# Fitting a minibinder to a phage nucleotide pyrophosphohydrolase

The surface this binder covers is mostly helical, with hydrophobic patches broken by small and polar side chains. It belongs to a nucleotide pyrophosphohydrolase from an unclassified Caudoviricetes phage. The binder has 75 residues, forming two helices joined by a loop.

Target: MSDLSTPSSLLTERLSSFDSFVPYALRTESNPDASLVLHTNVRAFVAAVAASIASAEILDGFKKQLFYGKTANLLTKTSHYTAILEESISILNEGITEDSLGDPVALNPRVLHGLLGFVTEAGELASVLQKGVAGEAVDVVNIQEEVSDAAWYVAIIADELKLDFYQGLTNVVNKLYIRYPEKFTSFLADNRDLVAERAALEVGLEK

Starting binder: MTLEELLELYKELLEKAKEIKDEMEELQEKVEEKGEMTPEDFRELMLLGFEQENTMSKIIGTVAEIMEKIREEKQ

Structure prediction before any mutation:
């Protein structure tokens, strides 16, 4: 059981680290519903997740074209995932029923909560970016809010899985030094040493 | 929200998701017929992609809430 001691009033000083943030994130964490975990393989839930993945993969195509100089495959990728969206939407239109329930998914409830929350916060950020691309003024306060809200869900995952957040960041930095010893290039982005990068990510994990 | 309100939101989100998908398909077909993607085509497709990600995020949350409400009301 977590016996976290946090103040009962507003903080007057900024938090100094991710580790000092975690107890405050846990203060307001709801108890995970174990029976919701038993329903995660419901046909509609699976289709909703697949649709979200497909939508994110389309956005990944734009990211690669805008920032990595990749010019191929955007339309092919978009067509591919749009077809997956069509199938998923068709399943979602069948409705949500208990007779489509399967065996429980062996997922940790707190991890499931953090992952779903992170995905929904990313959707809120997409809404902010959509407004900005459409020509509305970018609300930096709202961006800071949404990024910080996403970190709340990262804290739940990190607490449950005993992740050392700064070790994880260090590993990502070293993965990127392996990939780009001096600077980003499209060639190095496409020609990675996946074994070395995986080894860099594994530093500090007991398994 | 009540189960009835969640089901209505769910229908609205699905209609929006389908509309966005159809617009994306129509734009993709036009780009393929032209043989090129203009800067305006790229911008328009990207806007649809952001809107779809937001819509799908809301659909995931709504499905989860509906599943919980169905269970609660059966108890």
């Amino acid at each position: 059981m977590s016996d976290l001691s946090t103040p009962s009033s507003l903080l007057t000083e900024r938090l100094s680290s991710f580790d000092s943030f975690v107890p405050y994130a846990l203060r307001t964490e709801s108890n995970p519903d174990a029976s919701l975990v038993l329903h995660t393989n419901v046909r509609a839930f699976v289709a909703a997740v697949a649709a979200s993945i497909a939508s994110a993969e389309i956005l990944d195509g734009f990211k690669k074209q805008l920032f990595y100089g990749k010019t191929a495959n955007l339309l092919t990728k978009t067509s591919h995932y749009t077809a997956i969206l069509e199938e998923s939407i068709s399943i979602l239109n069948e409705g949500i029923t208990e007779d489509s329930l399967g065996d429980p998914v062996a997922l940790n409830p707190r991890v499931l909560h953090g992952l779903l929350g992170f995905v929904t916060e990313a959707g809120e950020l997409a809404s902010v970016l959509q407004k900005g691309v459409a020509g509305e003024a970018v609300d930096v306060v709202n961006i800071q809010e949404e990024v910080s809200d996403a970190a709340w869900y990262v804290a739940i995952i990190a607490d449950e899985l005993k992740l050392d957040f700064y070790q994880g960041l260090t590993n990502v930095v070293n993965k990127l030094y392996i990939r780009y010893p001096e600077k980003f290039t499209s060639f190095l982005a496409d020609n990675r040493d996946l074994v070395a990068e995986r080894a860099a990510l594994e530093v500090g994990l007991e398994k | 929200m009540t189960l009835e309100e969640l089901l209505e939101l769910y229908k609205e989100l699905l209609e929006k998701a389908k509309e966005i998908k159809d617009e994306m398909e129509e734009l993709q077909e036009k780009v393929e017929e032209k043989g090129e993607m203009t800067p305006e085509d790229f911008r328009e497709l990207m806007l649809l992609g952001f809107e779809q990600e937001n819509t799908m995020s809301k659909i995931i949350g709504t499905v989860a809430e509906i599943m919980e409400k169905i269970r609660e009301e059966k108890q």

All structures and binding effects here come from computation, not measurement. Each trial makes its swaps in the parent sequence, meaning the best binder so far, and is compared with it.

## Along the target's Leu75 to Ile96 stretch

The binder's Tyr10 rests on the target's Leu92 and Ile96 and hydrogen-bonds to the Leu92 backbone, while its Gln52 grazes Ser55 and Leu85. Before Y10L and Q52Y go on the order sheet, are they predicted to hurt binding? Yes, it suffers in the model. Tyr52 lies against Leu85, but Leu10 loses the hydrogen bond and hardly reaches Ile96. That lost anchor may be the cost, though neither swap is tested alone.

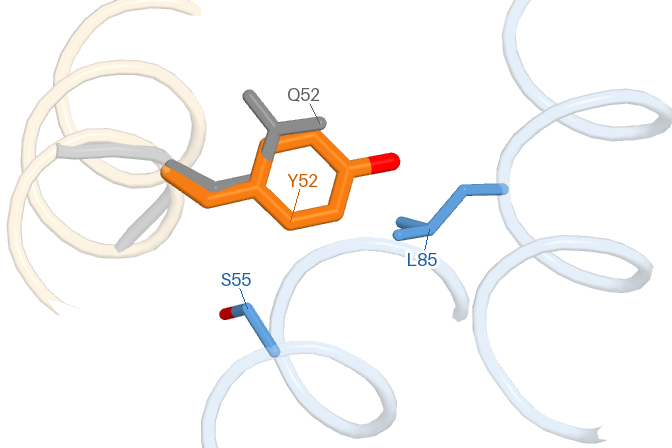
Q52Y beside the target's Ser55 and Leu85, with the old side chain gray, the new one orange and target residues blue. Throughout, dashed lines are the polar contacts of just the one model drawn; some don't hold up in repeat predictions, and the text doesn't count them.

Suppose Y10L, at that same anchor, comes with M56F, where methionine touches the target's Ala51, Ser52, Ser55 and Leu85. Would that be a predicted upgrade? No, more of a wash. Phe56 leaves the serines and reaches Ile89, perhaps offsetting the contacts that Leu10 again gives up.

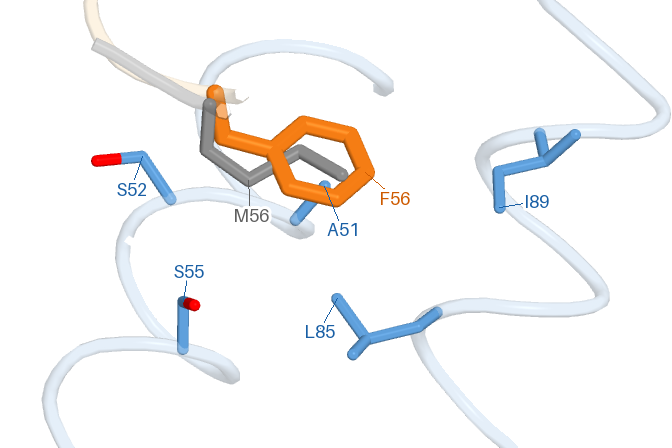
M56F with the target's Ala51, Ser52, Ser55, Leu85 and Ile89.

The binder's Gln28 touches the target's Thr78 and hydrogen-bonds to Thr82. Would Q28D be expected to raise or lower binding? Lower it, most likely by a lot. The complex cannot be placed reliably, so the new contacts are unknown. Aspartate may fare badly because it brings a charge into the interface and cannot donate a side-chain hydrogen bond.

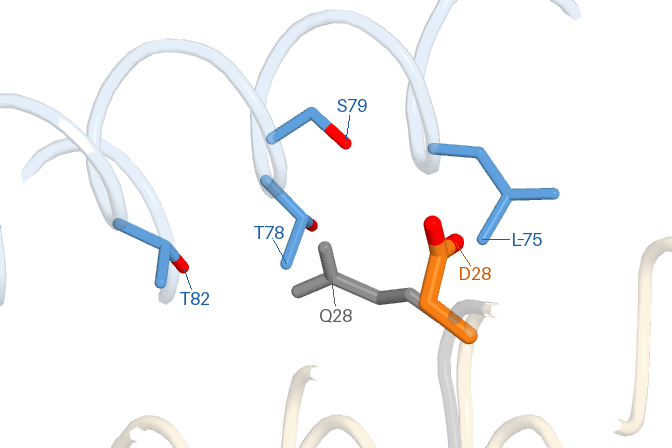
Q28D laid onto the parent's pose, near the target's Leu75, Thr78, Ser79 and Thr82.

## The middle of the binder's second helix

The binder's Phe50 contacts the target's Leu59, Ala126, Leu129, Gln130 and Val133, and its Met56 sits between Ala51 and Leu85. What would you expect from F50L with M56W? Stronger binding, probably. Leu50 keeps those partners except Val133, while Trp56 spreads across Ala48, Ala51, Ser52, Leu85, Ile89 and Leu92. The broad ring plausibly fills space that methionine leaves open, though either swap could contribute. Both are carried forward.

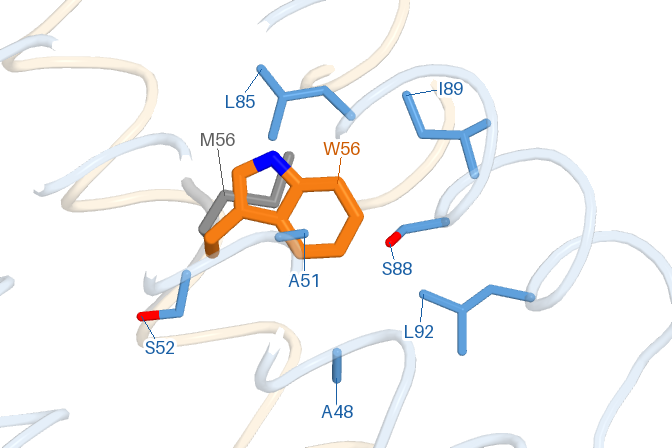
M56W among the target's Ala48, Ala51, Ser52, Leu85, Ile89 and Leu92.

The binder's Met46 now touches the target's Phe62, Leu66 and Val133, and its Glu51 touches Gln130. Is M46L with E51K a predicted improvement or a regression? Neither; it performs on par. Leu46 lets go of Leu66 but remains hydrophobic. Lys51 still meets Gln130, a neutral partner that probably accepts either charge.

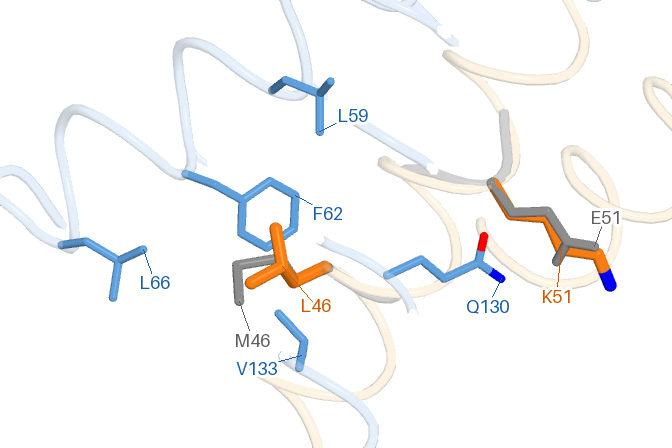
M46L and E51K near the target's Phe62, Leu66, Gln130 and Val133.

M46F replaces that same methionine, and A64V replaces an alanine with no lasting target contact. Should we expect the pair to hurt binding? No, the prediction is that it helps. Phe46 nestles against the target's Leu59, Phe62 and Leu66, and Val64 reaches Phe45. Each puts more nonpolar surface against a hydrophobic patch, a likely source of the gain. Both join the parent sequence.

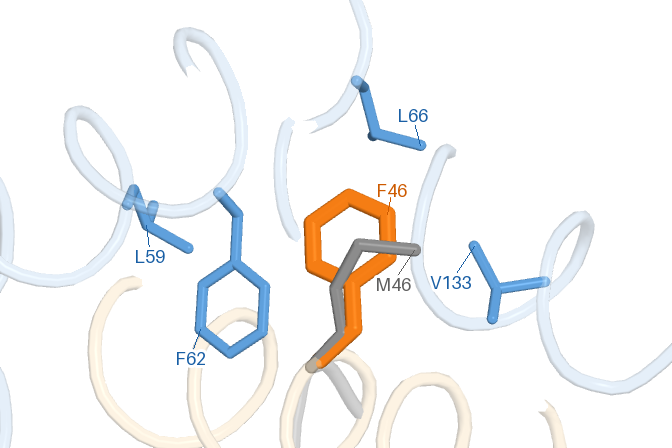
M46F with the target's Leu59, Phe62, Leu66 and Val133.

Suppose someone swaps in L47I, where leucine leans on the target's Gln130 and Val133. Is that an upgrade? No, the computed binding is much the same. Ile47 keeps both partners and adds Ala134, so this spot seems indifferent to where the side chain branches.

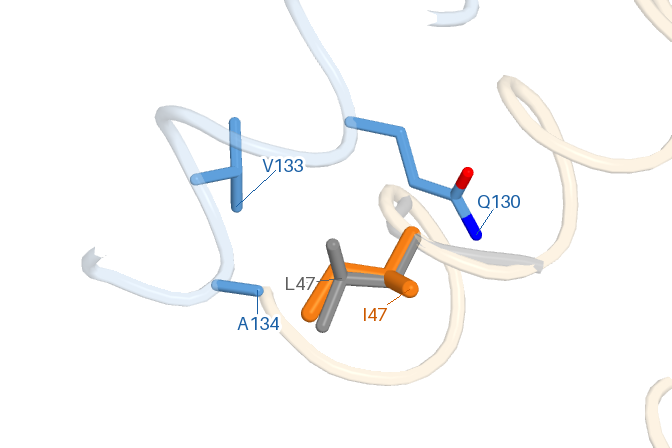
L47I beside the target's Gln130, Val133 and Ala134.

The binder's Leu50 sits among the target's Leu59, Ala126, Leu129 and Gln130. Would restoring the ring with L50F be expected to raise or lower binding? Lower it, most likely. Phe50 regains Val133, while the binder's Met67 loses the target's Phe45. Leucine is thus favored in this background, perhaps because the ring is too bulky to let the helix settle.

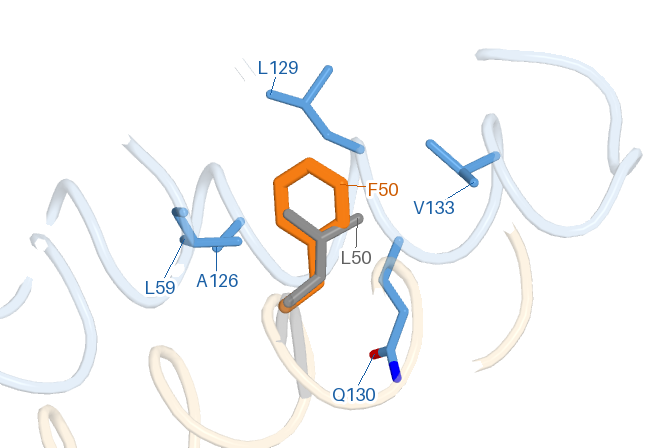
L50F among the target's Leu59, Ala126, Leu129, Gln130 and Val133.

The binder's Ile60 touches only the target's Ala48. What would you expect from I60L? Probably tighter binding. Leu60 reaches Phe45 and Leu116 as well, and farther along, the binder's Met67 and Arg71 pick up His39 and Ser35. Leucine branches farther from the backbone, which likely suits this hydrophobic recess. The swap is kept.

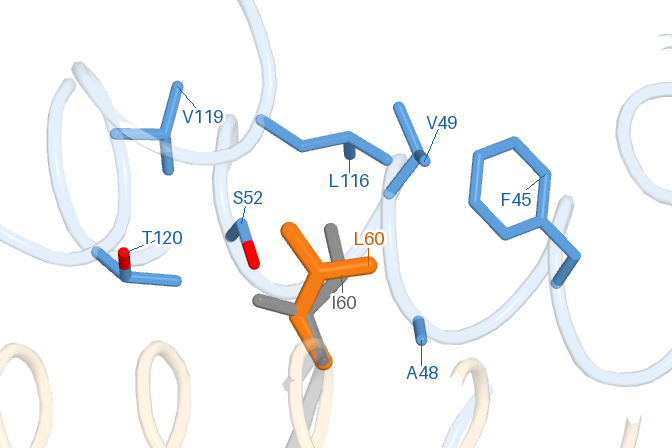
I60L with the target's Phe45, Ala48 and Leu116.

## Around the target's Ser55 and Ile58

The binder's Gln28 now hydrogen-bonds to the target's Leu75 backbone and touches Thr78 and Ser79. Its Glu53 hydrogen-bonds to Ser55 and the Ala56 backbone and touches Leu59 and Ala126. Is Q28N with E53F an improvement or a regression? Neither, as modelled. Asn28 keeps its bond, suggesting that aspartate's trouble is chemistry more than length. Phe53 apparently trades hydrogen bonds for comparable packing, adding Ala122 and Gly123.

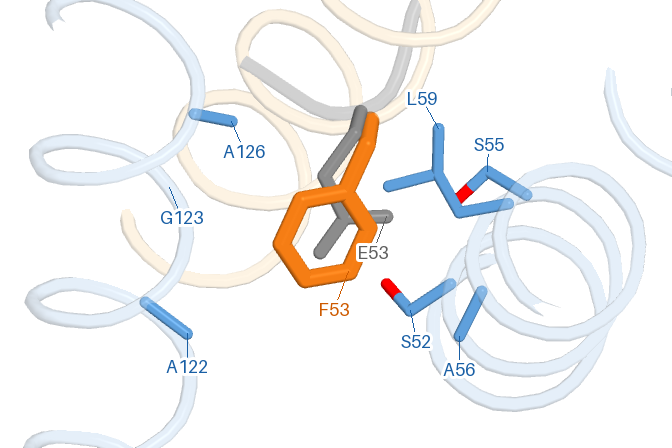
E53F among the target's Ser55, Ala56, Leu59, Ala122, Gly123 and Ala126.

The binder's Gln52 rests on the target's Leu85, and its Lys74 forms a salt bridge with Glu98. Before ordering Q52N with K74R, should we expect harm to binding? No, the prediction is essentially neutral. Arg74 preserves the bridge. Asn52 hydrogen-bonds to Ser55 while the binder's Glu53 loses its bonds there, which may be an even exchange.

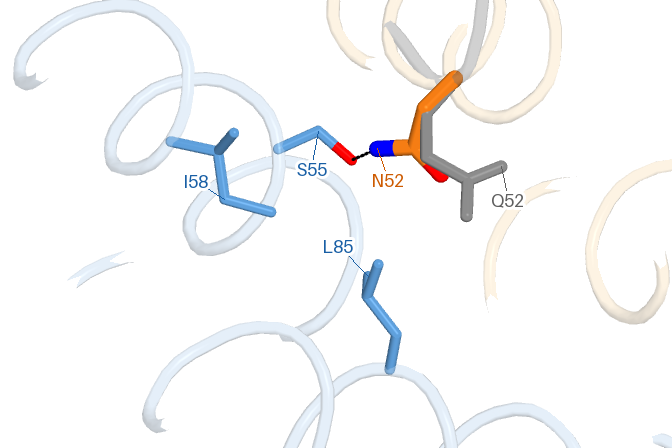
Q52N near the target's Ser55, Ile58 and Leu85.

The binder's Val31 touches the target's Leu75, and its Gly49 just brushes Ser55 and Leu59. Would swapping in V31F and G49L be an upgrade? No, a large predicted downgrade. Phe31 stays on Leu75, while Leu49 presses against Ile58, Leu59, Phe62 and Tyr81. Neighboring binder residues lose contacts, including Gln28 with Leu75 and Phe46 with Leu66, so the added bulk may be wedging the surfaces apart.

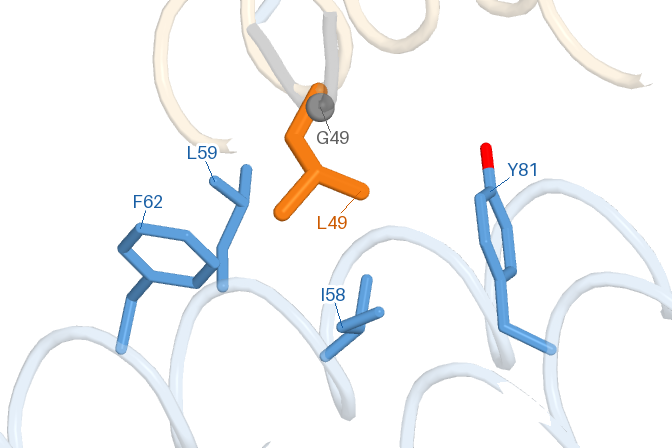
G49L against the target's Ile58, Leu59, Phe62 and Tyr81.

Would G49M alone, replacing that lightly touching glycine, be expected to raise or lower binding? Lower it, most likely. Met49 meets the target's Ser55, Ile58, Leu59, Phe62 and Tyr81, but the binder's Lys21 loses its salt bridge to Glu86. With methionine and leucine both faring poorly, glycine's value probably lies in the close approach it allows.

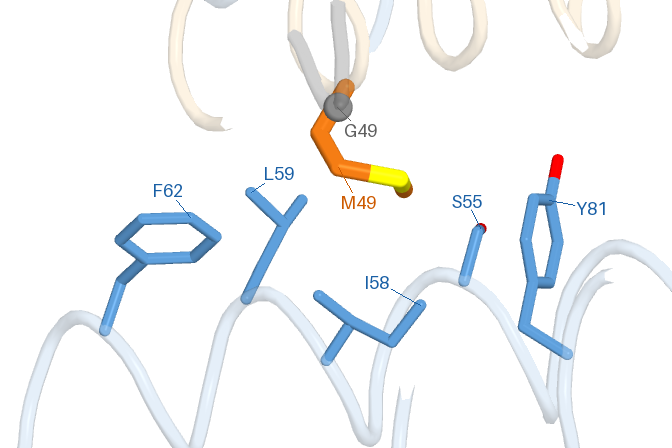
G49M against the target's Ser55, Ile58, Leu59, Phe62 and Tyr81.

## Across both binder helices

The binder's Lys18 lies against the target's Ile89. What would you expect from K18Q? Roughly unchanged binding. Gln18 makes the same contact, so the positive charge seems dispensable.

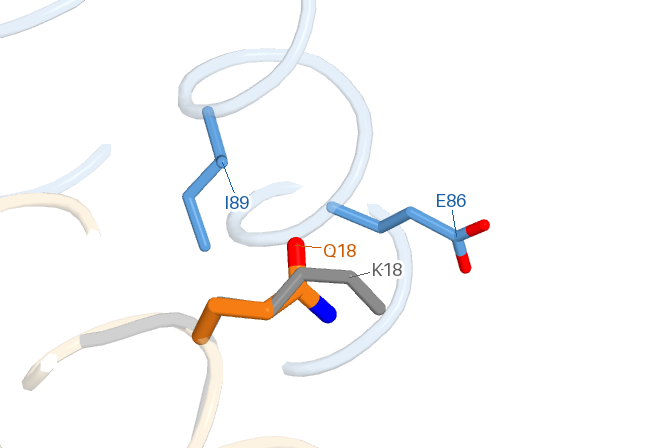
K18Q near the target's Glu86 and Ile89.

The binder's Glu53 holds its hydrogen bonds to the target's Ser55 and Ala56, and its Met67 touches His39, Val42 and Phe45. Is E53F with M67H a predicted improvement or a regression? Neither; it matches the parent sequence. Phe53 again substitutes packing for bonds. His67 shifts to Thr40, Asn41 and Ile96 and hydrogen-bonds to the Asn41 backbone. Both sites appear to allow more than one solution.

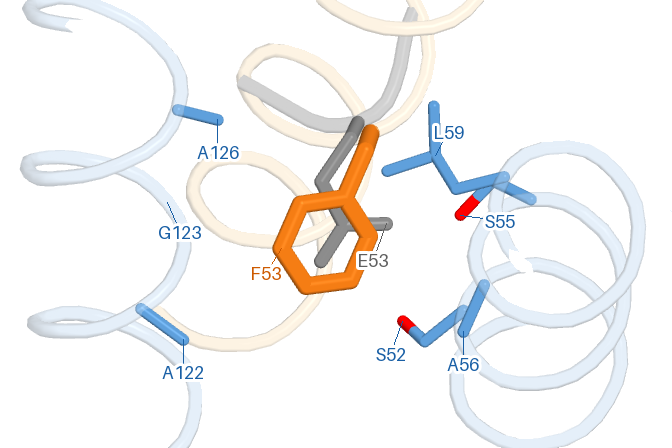
E53F with the target's Ser55, Ala56, Leu59, Ala122, Gly123 and Ala126.

The binder's Lys18 touches the target's Ile89, and its Phe46 now spans Leu59, Phe62, Leu66 and Val133. Are K18N and F46M predicted to hurt binding? Yes, it weakens in the model. Asn18 keeps Ile89, but Met46 retains only Phe62 and Leu66, and the binder's Lys21 again loses its salt bridge. Since glutamine is tolerated at 18, the missing ring is the likelier cause, though asparagine's poor fit in helices could contribute.

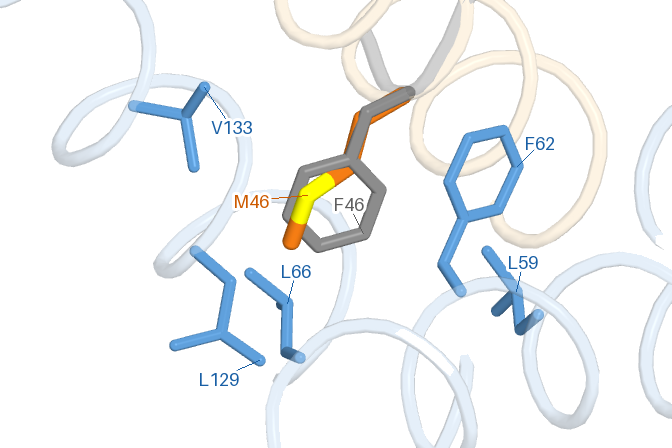
F46M with the target's Leu59, Phe62, Leu66, Leu129 and Val133.

Suppose M24R replaces the methionine on the target's Ile58, and E51S the glutamate on Gln130. Would that be an upgrade? No, it computes as a wash. Arg24 hydrogen-bonds to Thr82, perhaps repaying the lost packing, and Ser51 scarcely reaches Gln130. The salt bridge from the binder's Lys21 disappears here too, so its loss alone is a weak explanation for the earlier setbacks.

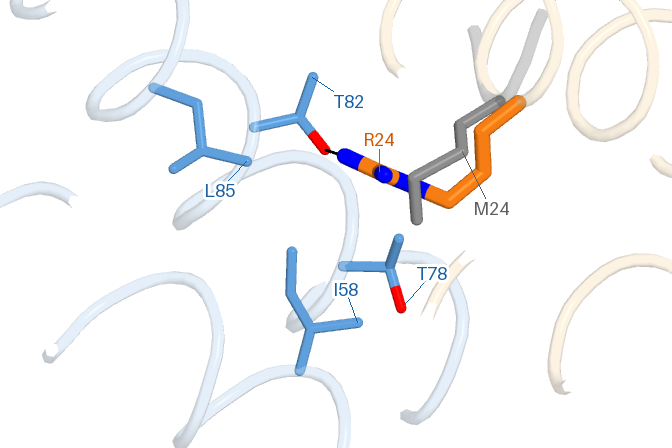
M24R near the target's Ile58, Thr78, Thr82 and Leu85.

## What the target's surface wants

The best design carries M46F, F50L, M56W, I60L and A64V. It is predicted to bind far better than the starting binder, with a confidently modelled interface.

Final binder: MTLEELLELYKELLEKAKEIKDEMEELQEKVEEKGEMTPEDFRELFLLGLEQENTWSKILGTVVEIMEKIREEKQ

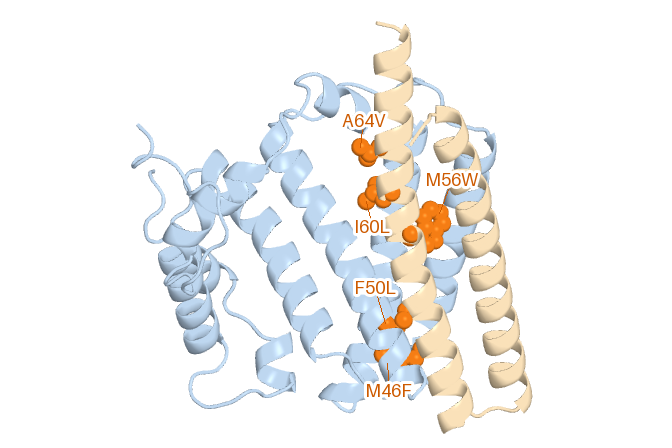
The whole final complex, with the target pale blue, the binder pale orange and side chains that differ from the start as orange spheres.

The predictions favor well-fitted hydrophobic side chains along the binder's second helix. The clearest evidence, from single swaps, supports leucine at 50 against the target's Leu59 and Leu129, and leucine at 60 against Phe45 and Leu116. Paired swaps support phenylalanine at 46 beside Phe62, tryptophan at 56 across Ala51, Leu85, Ile89 and Leu92, and valine at 64 on Phe45.

On the binder's first helix, they favor a neutral amide at 28 and, less certainly, keeping Tyr10 bonded to the target's Leu92 backbone. Binder positions 18, 24, 47, 51, 53 and 67 look more forgiving, and either lysine or arginine at 74 pairs with the target's Glu98.

They argue against aspartate at 28, phenylalanine at 50 and bulk in place of the binder's Gly49. On this surface, extra contacts appear to help only where there is room for them.